# A helical minibinder on a CheB-type methylesterase

The starting design is a 63-residue minibinder that lays its second helix across the CheB-type methylesterase domain of protein-glutamate methylesterase/protein-glutamine glutaminase 1 from Albidiferax ferrireducens.

Target sequence: RVSTEKLICIGASTGGTEAIKEILTRLPADSPGIVITQHMPPGFTTSFAARLNSLCQIAVQEAVNGERILPGHAYIAPGGKQFRVSRSGANYVALVEDGELVNRHKPSVEVLFKSVASVVGRNAYGVMLTGMGNDGAKAMREMKDAGSYNFVQDEASCIVFGMPREAILHGAADEVLPLTAIAPALIAKLSSA

Starting design: NEKQKINKKISKKLRKKYIKIALETSDDEINEKAEEKTILAENILLPLDMGKEVDEHMIELLQ

Predicted complex (target, then binder):
């Protein structure tokens, strides 16, 4: 009933589309499943996912409700929806639904990361990237408390040191790294697991 | 092409403007609207940085 698969989750806002590209383009084809919330309005996430898919060794798509979260694939929360990880037996499954704004956002990083803390726990690797505000910081601490290992983008490499700063203040960060070091650190951590 | 270069410069300038507005005010509604504009600019800049064309209507929305 409990999955042993690893999962990477990424949250970002302002500066995030470039930051996500930097990380995903460096990941190998056999990476774990990746779930991503970038603050983004409806109508933009489809093209964002398509562009990343053309640049990466992993497959990148907009998340679709009910699909299994597969290794070697990244799933981007659709603008205008909330995105959660759920469990169906041993599988992680995307839950994509309409809902209320959380921390003034839909999709919200808080919603995604809270589900990861509950469903994935110690098998999760969290990444908090550049962005305004504090969305996701509390849930990222919940992830760490559940045994996840968390990376946070450092101030010097952020376009806006808001969401990473809040994650650090909540004690959610295991490592604080420049953007260009996060993908190598993820790979190294996954290899030693 | 020259049109893509002009659109890129416009989008970068507006993104910088909206980042500054959001960072300099405590008004939540102004910050939220400025953040939305920065995100729109990023969605325009990414394809422009890759040498792709964007719909000029998107640039009008940014303004």
């Amino acid at each position: 009933r409990v999955s042993t698969e690893k999962l990477i989750c990424i949250g970002a806002s302002t500066g995030g589309t470039e930051a996500i590209k930097e990380i995903l383009t460096r990941l190998p084809a056999d990476s774990p499943g990746i779930v991503i919330t970038q603050h983004m309005p409806p109508g933009f996430t489809t093209s964002f996912a398509a562009r990343l898919n053309s640049l990466c060794q992993i497959a990148v798509q907009e998340a679709v409700n009910g699909e299994r979260i597969l290794p070697g694939h990244a799933y981007i929360a659709p603008g205008g929806k909330q995105f959660r990880v759920s469990r169906s037996g041993a599988n992680y499954v995307a839950l994509v639904e309409d809902g209320e704004l959380v921390n003034r956002h839909k999709p919200s990083v808080e919603v995604l990361f809270k589900s990861v803390a509950s469903v994935v726990g110690r098998n999760a690797y969290g990444v908090m990237l550049t962005g305004m505000g504090n969305d996701g910081a509390k849930a990222m601490r919940e992830m760490k408390d559940a045994g996840s290992y968390n990376f946070v983008q450092d101030e010097a490499s952020c376009i806006v040191f808001g969401m990473p700063r809040e994650a650090i203040l909540h004690g959610a960060a295991d490592e604080v790294l420049p953007l260009t070091a996060i993908a190598p650190a993820l790979i190294a951590k996954l290899s030693s697991a | 092409n020259e049109k893509q270069k002009i659109n890129k410069k416009i989008s970068k300038k507006l993104r910088k403007k909206y980042i500054k507005i959001a960072l300099e005010t405590s008004d939540d509604e102004i910050n939220e609207k400025a953040e939305e504009k920065t995100i729109l600019a990023e969605n325009i800049l990414l394809p422009l940085d890759m040498g792709k064309e964007v719909d000029e209507h998107m640039i009008e929305l940014l303004q």

Along binder helix 2, Glu32 forms a salt bridge with target Arg104, while Glu35, Thr38 and Glu42 hydrogen-bond to the target's Ser13–Gly15 loop. Further on, Asn43 meets target Met40 and Phe44, and Leu46 and Met50 rest against the target helix bearing Arg51. Throughout, residues belong to the binder unless marked as the target's.

All structures and effects on binding here are computed rather than measured. Each mutant is made from, and compared with, the best design so far, called the template.

## Helix 2 and its flanks

Is predicted binding better after Glu32→Tyr, or not? It is worse. Tyrosine lacks the charge that pairs Glu32 with target Arg104, but the mutant's placement is too uncertain to show whether that is the cause.

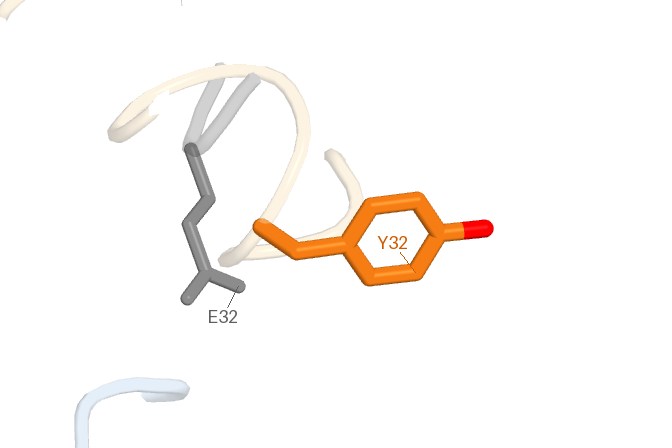
Glu32→Tyr, with the old side chain gray and the new orange; target residues, blue in other close-ups, are too distant to appear. These views use one predicted model apiece and draw its polar contacts as dashes; the text follows the consensus of the predictions, so the two can differ.

How would you sum up the effect of Asp28→Gln with Pro47→Gln? Predicted binding is essentially unaltered, so the template stays. Position 28 loses a marginal contact with target Arg104, and position 47 moves from target Arg51 to target Phe44. The binder shifts, and new helix 1 contacts may offset those it loses.

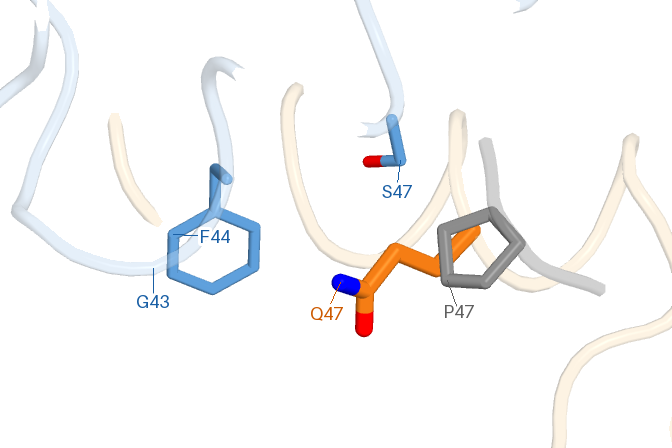
Pro47→Gln with target Gly43, Phe44 and Ser47, the old binder overlaid on the new pose.

If Lys52→Arg were the only difference from the template, would binding remain the same? No, it is predicted to decrease. Lys52 sits in a loop with no lasting hold on the target, and the mutant cannot be placed reliably, so contacts do not explain the loss.

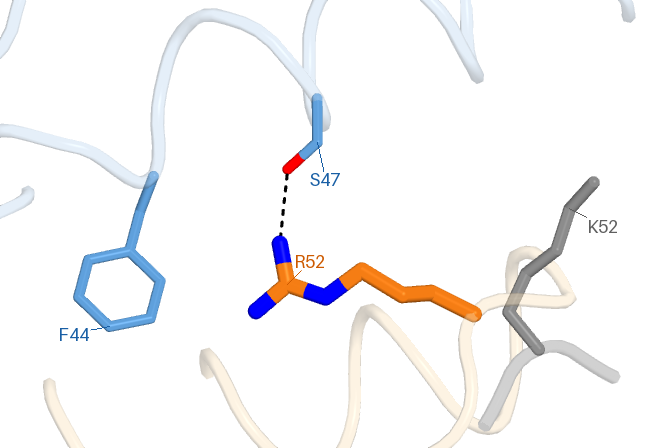
Lys52→Arg with target Phe44 and Ser47, the old binder overlaid on the new pose.

Is the mutant with Arg15→Tyr and Ser26→Glu predicted to bind more strongly? Yes, it appears to, and it becomes the template. In helix 1, Tyr15 only grazes target Thr14 and Gly15, as arginine does, and loop position 26 stays unengaged. Elsewhere, Glu35 gains a hydrogen bond to target His105, and Glu42 bonds to the backbone of target Gly16 and Thr17. The benefit may be indirect, and neither substitution can claim it alone.

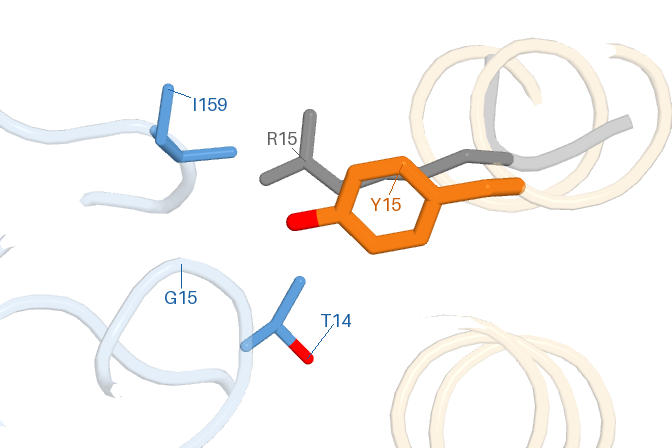
Arg15→Tyr with target Thr14, Gly15 and Ile159.

## The target loops around Thr14 and Arg104

Does Glu35→Ile make a better or a worse binder? A worse one, by prediction. Glu35 pairs with target Arg104, hydrogen-bonds to target His105 and leans on target Met132. Isoleucine instead meets target Met40 and Phe44 in a different pose, suggesting that a branched, nonpolar side chain suits the original site poorly.

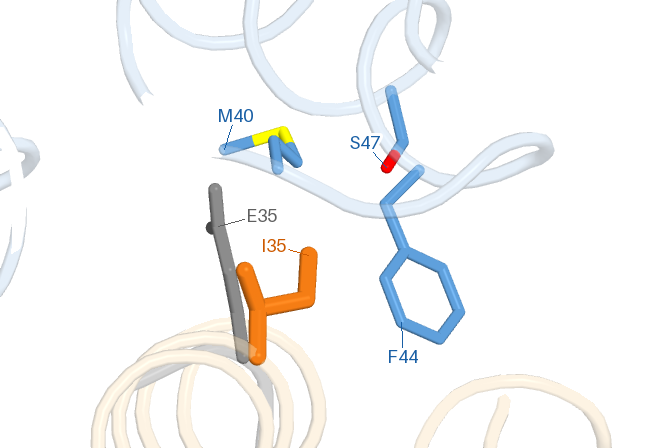
Glu35→Ile with target Met40, Phe44 and Ser47, the old binder overlaid on the new pose.

Is the mutant with Glu35→Tyr and Ile44→Phe a poorer binder than the template? Yes, it is predicted to be far poorer, with no dependable pose. Rings replace both the glutamate beside target Arg104 and the isoleucine against target Phe44, and either might crowd its site.

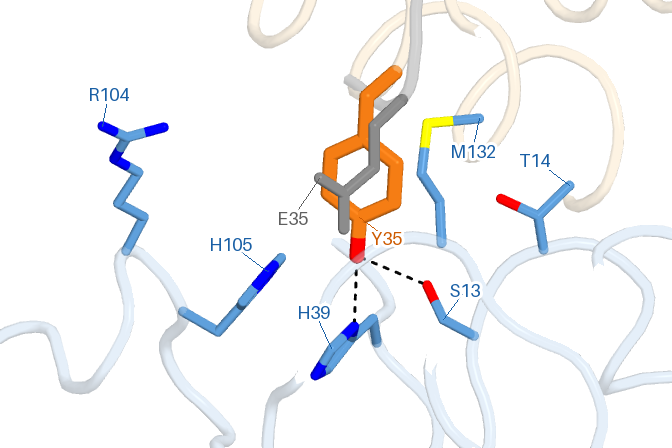
Glu35→Tyr among target Ser13, His39, Arg104, His105 and Met132.

Is binding expected to improve after Tyr15→Thr, or not? It is expected to be far worse, and the binder's position becomes uncertain. Tyr15 only brushes target Thr14 and Gly15, which hardly explains so large a loss. Threonine favors helices less than tyrosine or arginine does, so helix 1 itself may suffer.

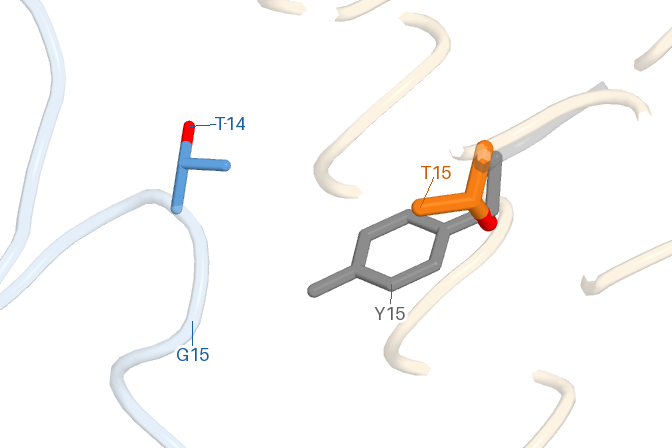
Tyr15→Thr with target Thr14 and Gly15.

What does Glu35→Ser mean for binding? Little predicted change, so Glu35 stays. Serine gives up the bonds to target Arg104 and His105 and scarcely reaches target Met132, while Asp49 gains contact with target Arg51. The glutamate's bonds therefore seem dispensable, at least when the replacement is small and polar.

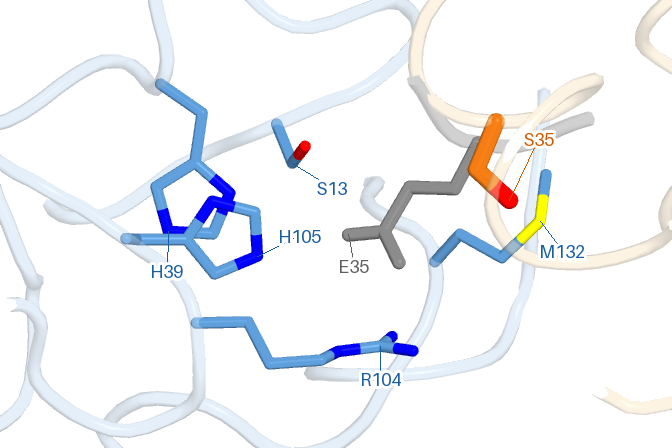
Glu35→Ser among target Ser13, His39, Arg104, His105 and Met132.

If only Thr38→His and Met58→Ile set a mutant apart, would binding hold steady? No, it is predicted to fall sharply. Thr38 hydrogen-bonds to target Thr14, and Met58 in helix 3 rests on target Phe44. Histidine may be too bulky, but with paired substitutions and no trustworthy pose, the cause stays open.

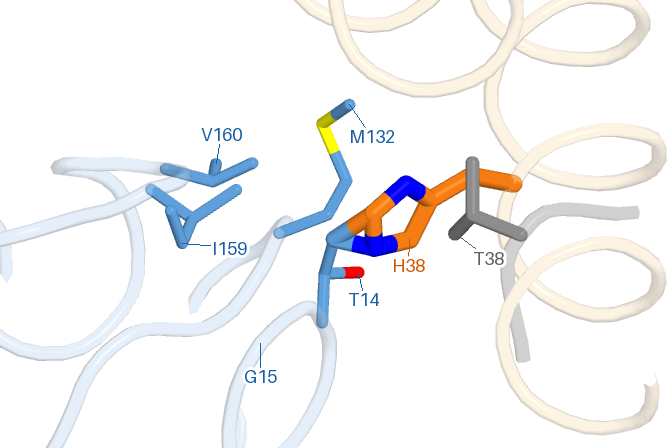
Thr38→His with target Thr14, Gly15, Met132, Ile159 and Val160.

Is the mutant with Glu32→Lys and Glu35→Asp predicted to bind more strongly? No, more weakly. Asp35 keeps a salt bridge to target Arg104 but lacks the bond to target His105. Lys32 still lies against that arginine, with like charges replacing a salt bridge. Repulsion, aspartate's shorter reach or both could be responsible.

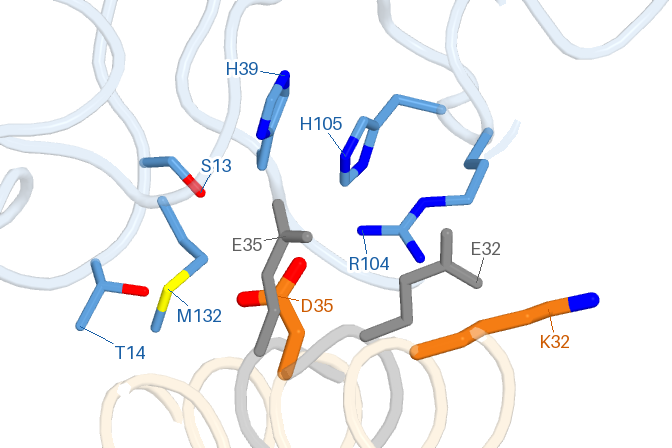
Glu32→Lys and Glu35→Asp with target His39, Arg104, His105 and Met132.

Would you judge the binder better or worse with Thr38→Tyr and Glu42→Thr? It is predicted to be much worse, and no clear pose emerges. In the template, Thr38 bonds to target Thr14, and Glu42 to the backbone of target Gly15, Gly16 and Thr17. Tyrosine may crowd this stretch, and threonine may fall short of it.

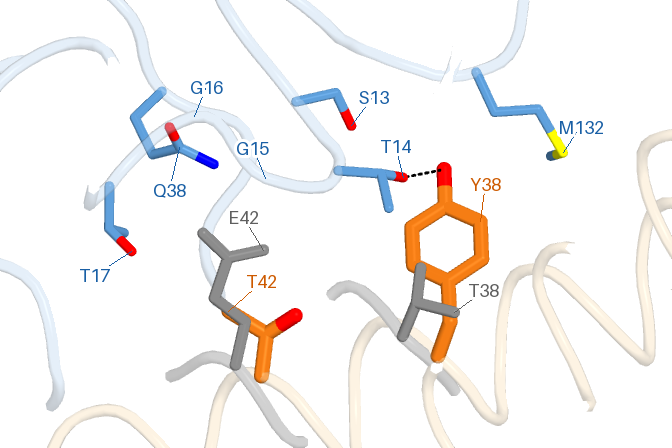
Thr38→Tyr and Glu42→Thr with target Ser13 through Thr17, Gln38 and Met132.

Is the Glu42→His mutant a poorer binder than the template? Yes, far poorer in the prediction, and it cannot be positioned with confidence. A carboxylate is well suited to accepting hydrogen bonds from a run of backbone NH groups such as target Gly15 to Thr17. Histidine probably cannot reproduce that grip.

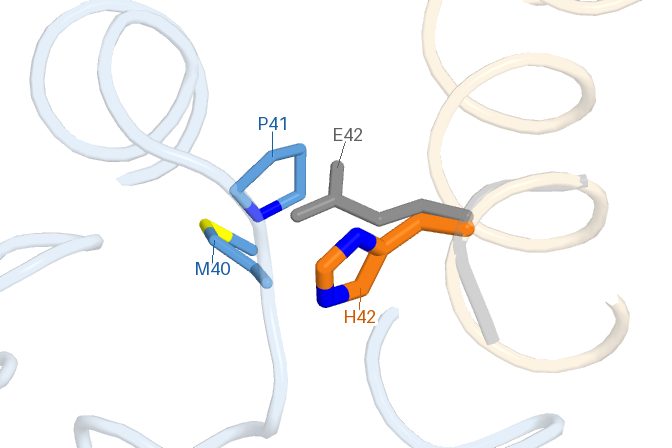
Glu42→His with target Met40 and Pro41, the old binder overlaid on the new pose.

Is modelled binding better after Glu32→Ile, or not? Far better, and this mutant becomes the template. Isoleucine gives up the salt bridge but still lies against target Arg104, while Ile39 moves from target His39 to target Met40. Since tyrosine fares worse here, as does lysine in a double mutant, a compact nonpolar group may best fit the arginine's hydrocarbon stem.

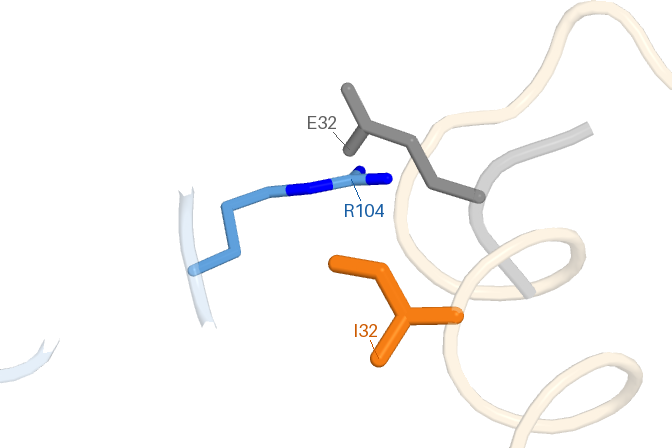
Glu32→Ile beside target Arg104.

## The target surface around Phe44 and Arg51

What is the consequence of Leu46→Gln? Predicted binding is about the same, so Leu46 stays. Leucine nestles against target Lys21, Phe48 and Arg51, whereas glutamine hydrogen-bonds to target Glu18, Arg51 and the Thr17 backbone. This mixed surface seems to accept either chemistry.

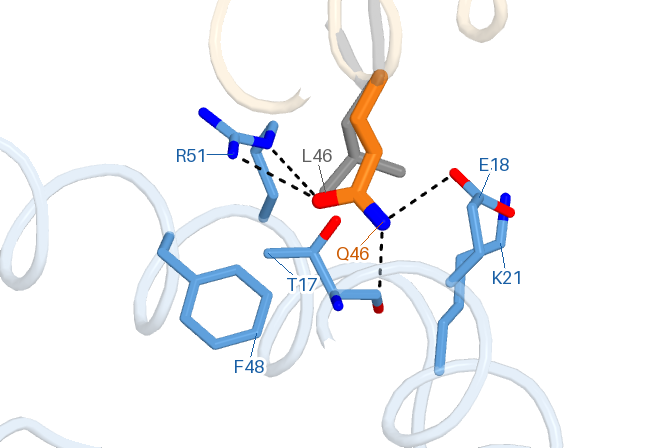
Leu46→Gln with target Thr17, Glu18, Lys21, Phe48 and Arg51.

With Ile39→Ser and Met50→Gln as the only differences, would binding remain the same? No, it is predicted to drop steeply. Ile39 sits against target Met40, which serine hardly reaches. Gln50 keeps methionine's contacts with target Arg51 and Leu55 and adds a hydrogen bond to that arginine. Thr38 also loses its bond to target Thr14. Lost packing at 39 is a plausible cause, though not an isolated one.

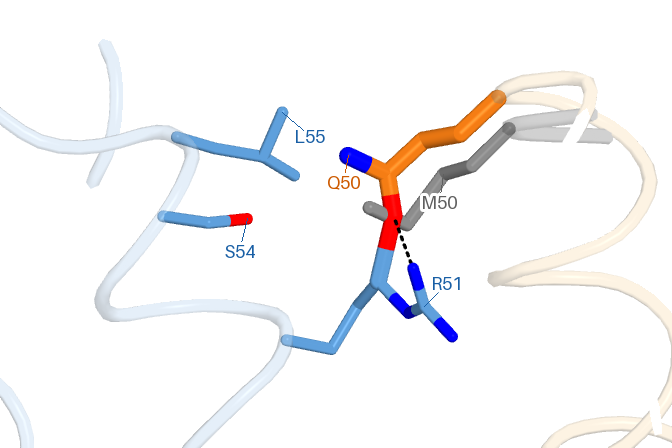
Met50→Gln with target Arg51, Ser54 and Leu55.

Is the mutant with Glu35→Arg and Asn43→Phe predicted to bind more strongly? No, much more weakly. Arg35 trades a bond to target Ser13 for bonds to target His105 and the Met132 backbone. Phe43 leaves target Met40 and spreads over target Phe44, Ser47, Phe48 and Arg51. However, Ile32 loses target Arg104 and Thr38 loses target Thr14, so the larger side chains may gain contacts at the cost of more useful ones.

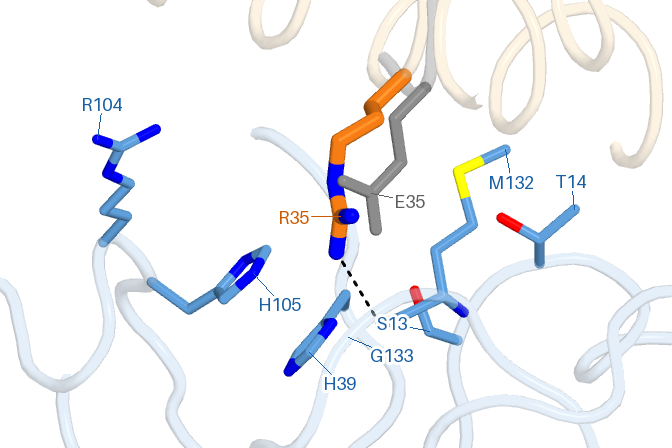
Glu35→Arg among target Ser13, His39, Arg104, His105 and Met132.

Do Asp28→Glu and Pro47→Trp make a better or a worse binder? Neither, as predicted binding stays comparable, and the template is kept. Position 28 loses its faint contact with target Arg104. Tryptophan lies on target Phe44 and Ser47 instead of target Arg51, but Thr38 loses its hydrogen bond to target Thr14, perhaps cancelling any gain.

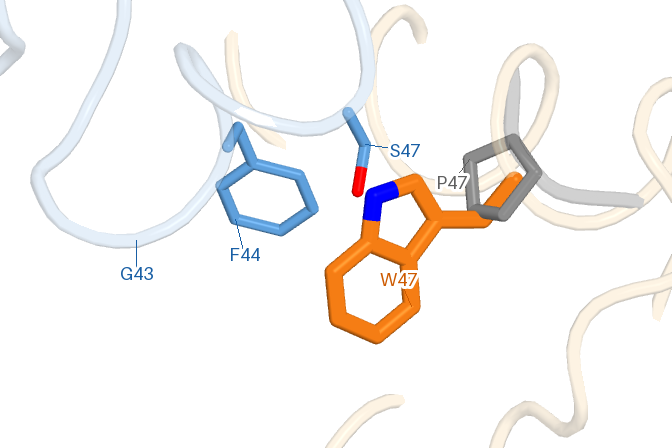
Pro47→Trp with target Gly43, Phe44 and Ser47, the old binder overlaid on the new pose.

Is the Asn43→Ser mutant a poorer binder than the template? No, it is predicted to be better, and the substitution is kept. Serine stays against target Phe44 and exchanges target Met40 for target Pro41. Elsewhere, Ile19 reaches target Ile159 and Thr38 reaches target Met132. A smaller side chain may let the helix settle more snugly.

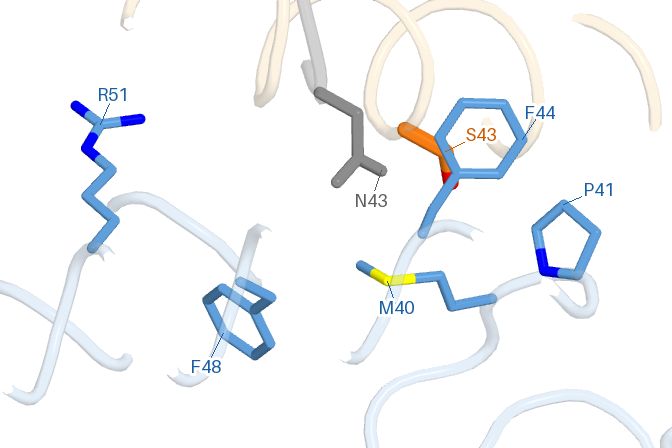
Asn43→Ser with target Met40, Pro41, Phe44, Phe48 and Arg51.

## The whole interface

That mutant is the best overall, carrying Arg15→Tyr, Ser26→Glu, Glu32→Ile and Asn43→Ser. It is predicted to bind far better than the starting design, with a confidently modelled interface.

Final design: NEKQKINKKISKKLYKKYIKIALETEDDEINIKAEEKTILAESILLPLDMGKEVDEHMIELLQ

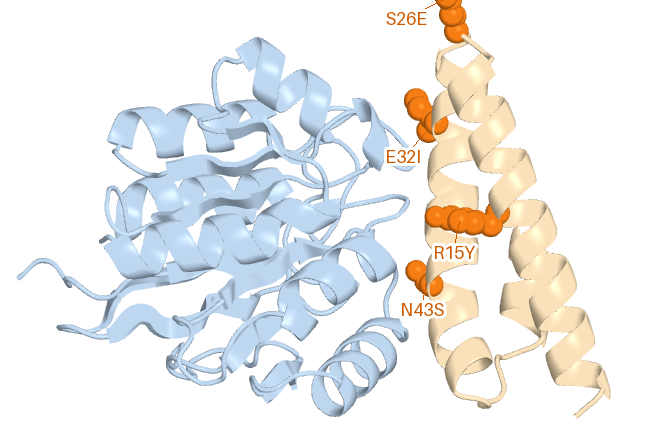
The final complex, with the target pale blue, the binder pale orange and side chains that differ from the start as orange spheres.

The predictions favor a helix anchored by glutamate at 42, which bonds to the backbone of target Gly15 to Thr17. They also favor a compact nonpolar residue at 32 against target Arg104, a small one at 43 beside target Pro41 and Phe44, and tyrosine over threonine at 15. Thr38 on target Thr14 and Ile39 near target His39 look worth keeping, though that evidence comes from double mutants.

At 35, glutamate and serine serve about equally, as do leucine and glutamine at 46, and positions 28 and 47 appear tolerant. The predictions argue against replacing Glu42, and against tyrosine at 32, isoleucine at 35 and arginine at 52. Less directly, they disfavor bulky side chains at 35, 38 and 43, where helix 2 lies against the target's loops.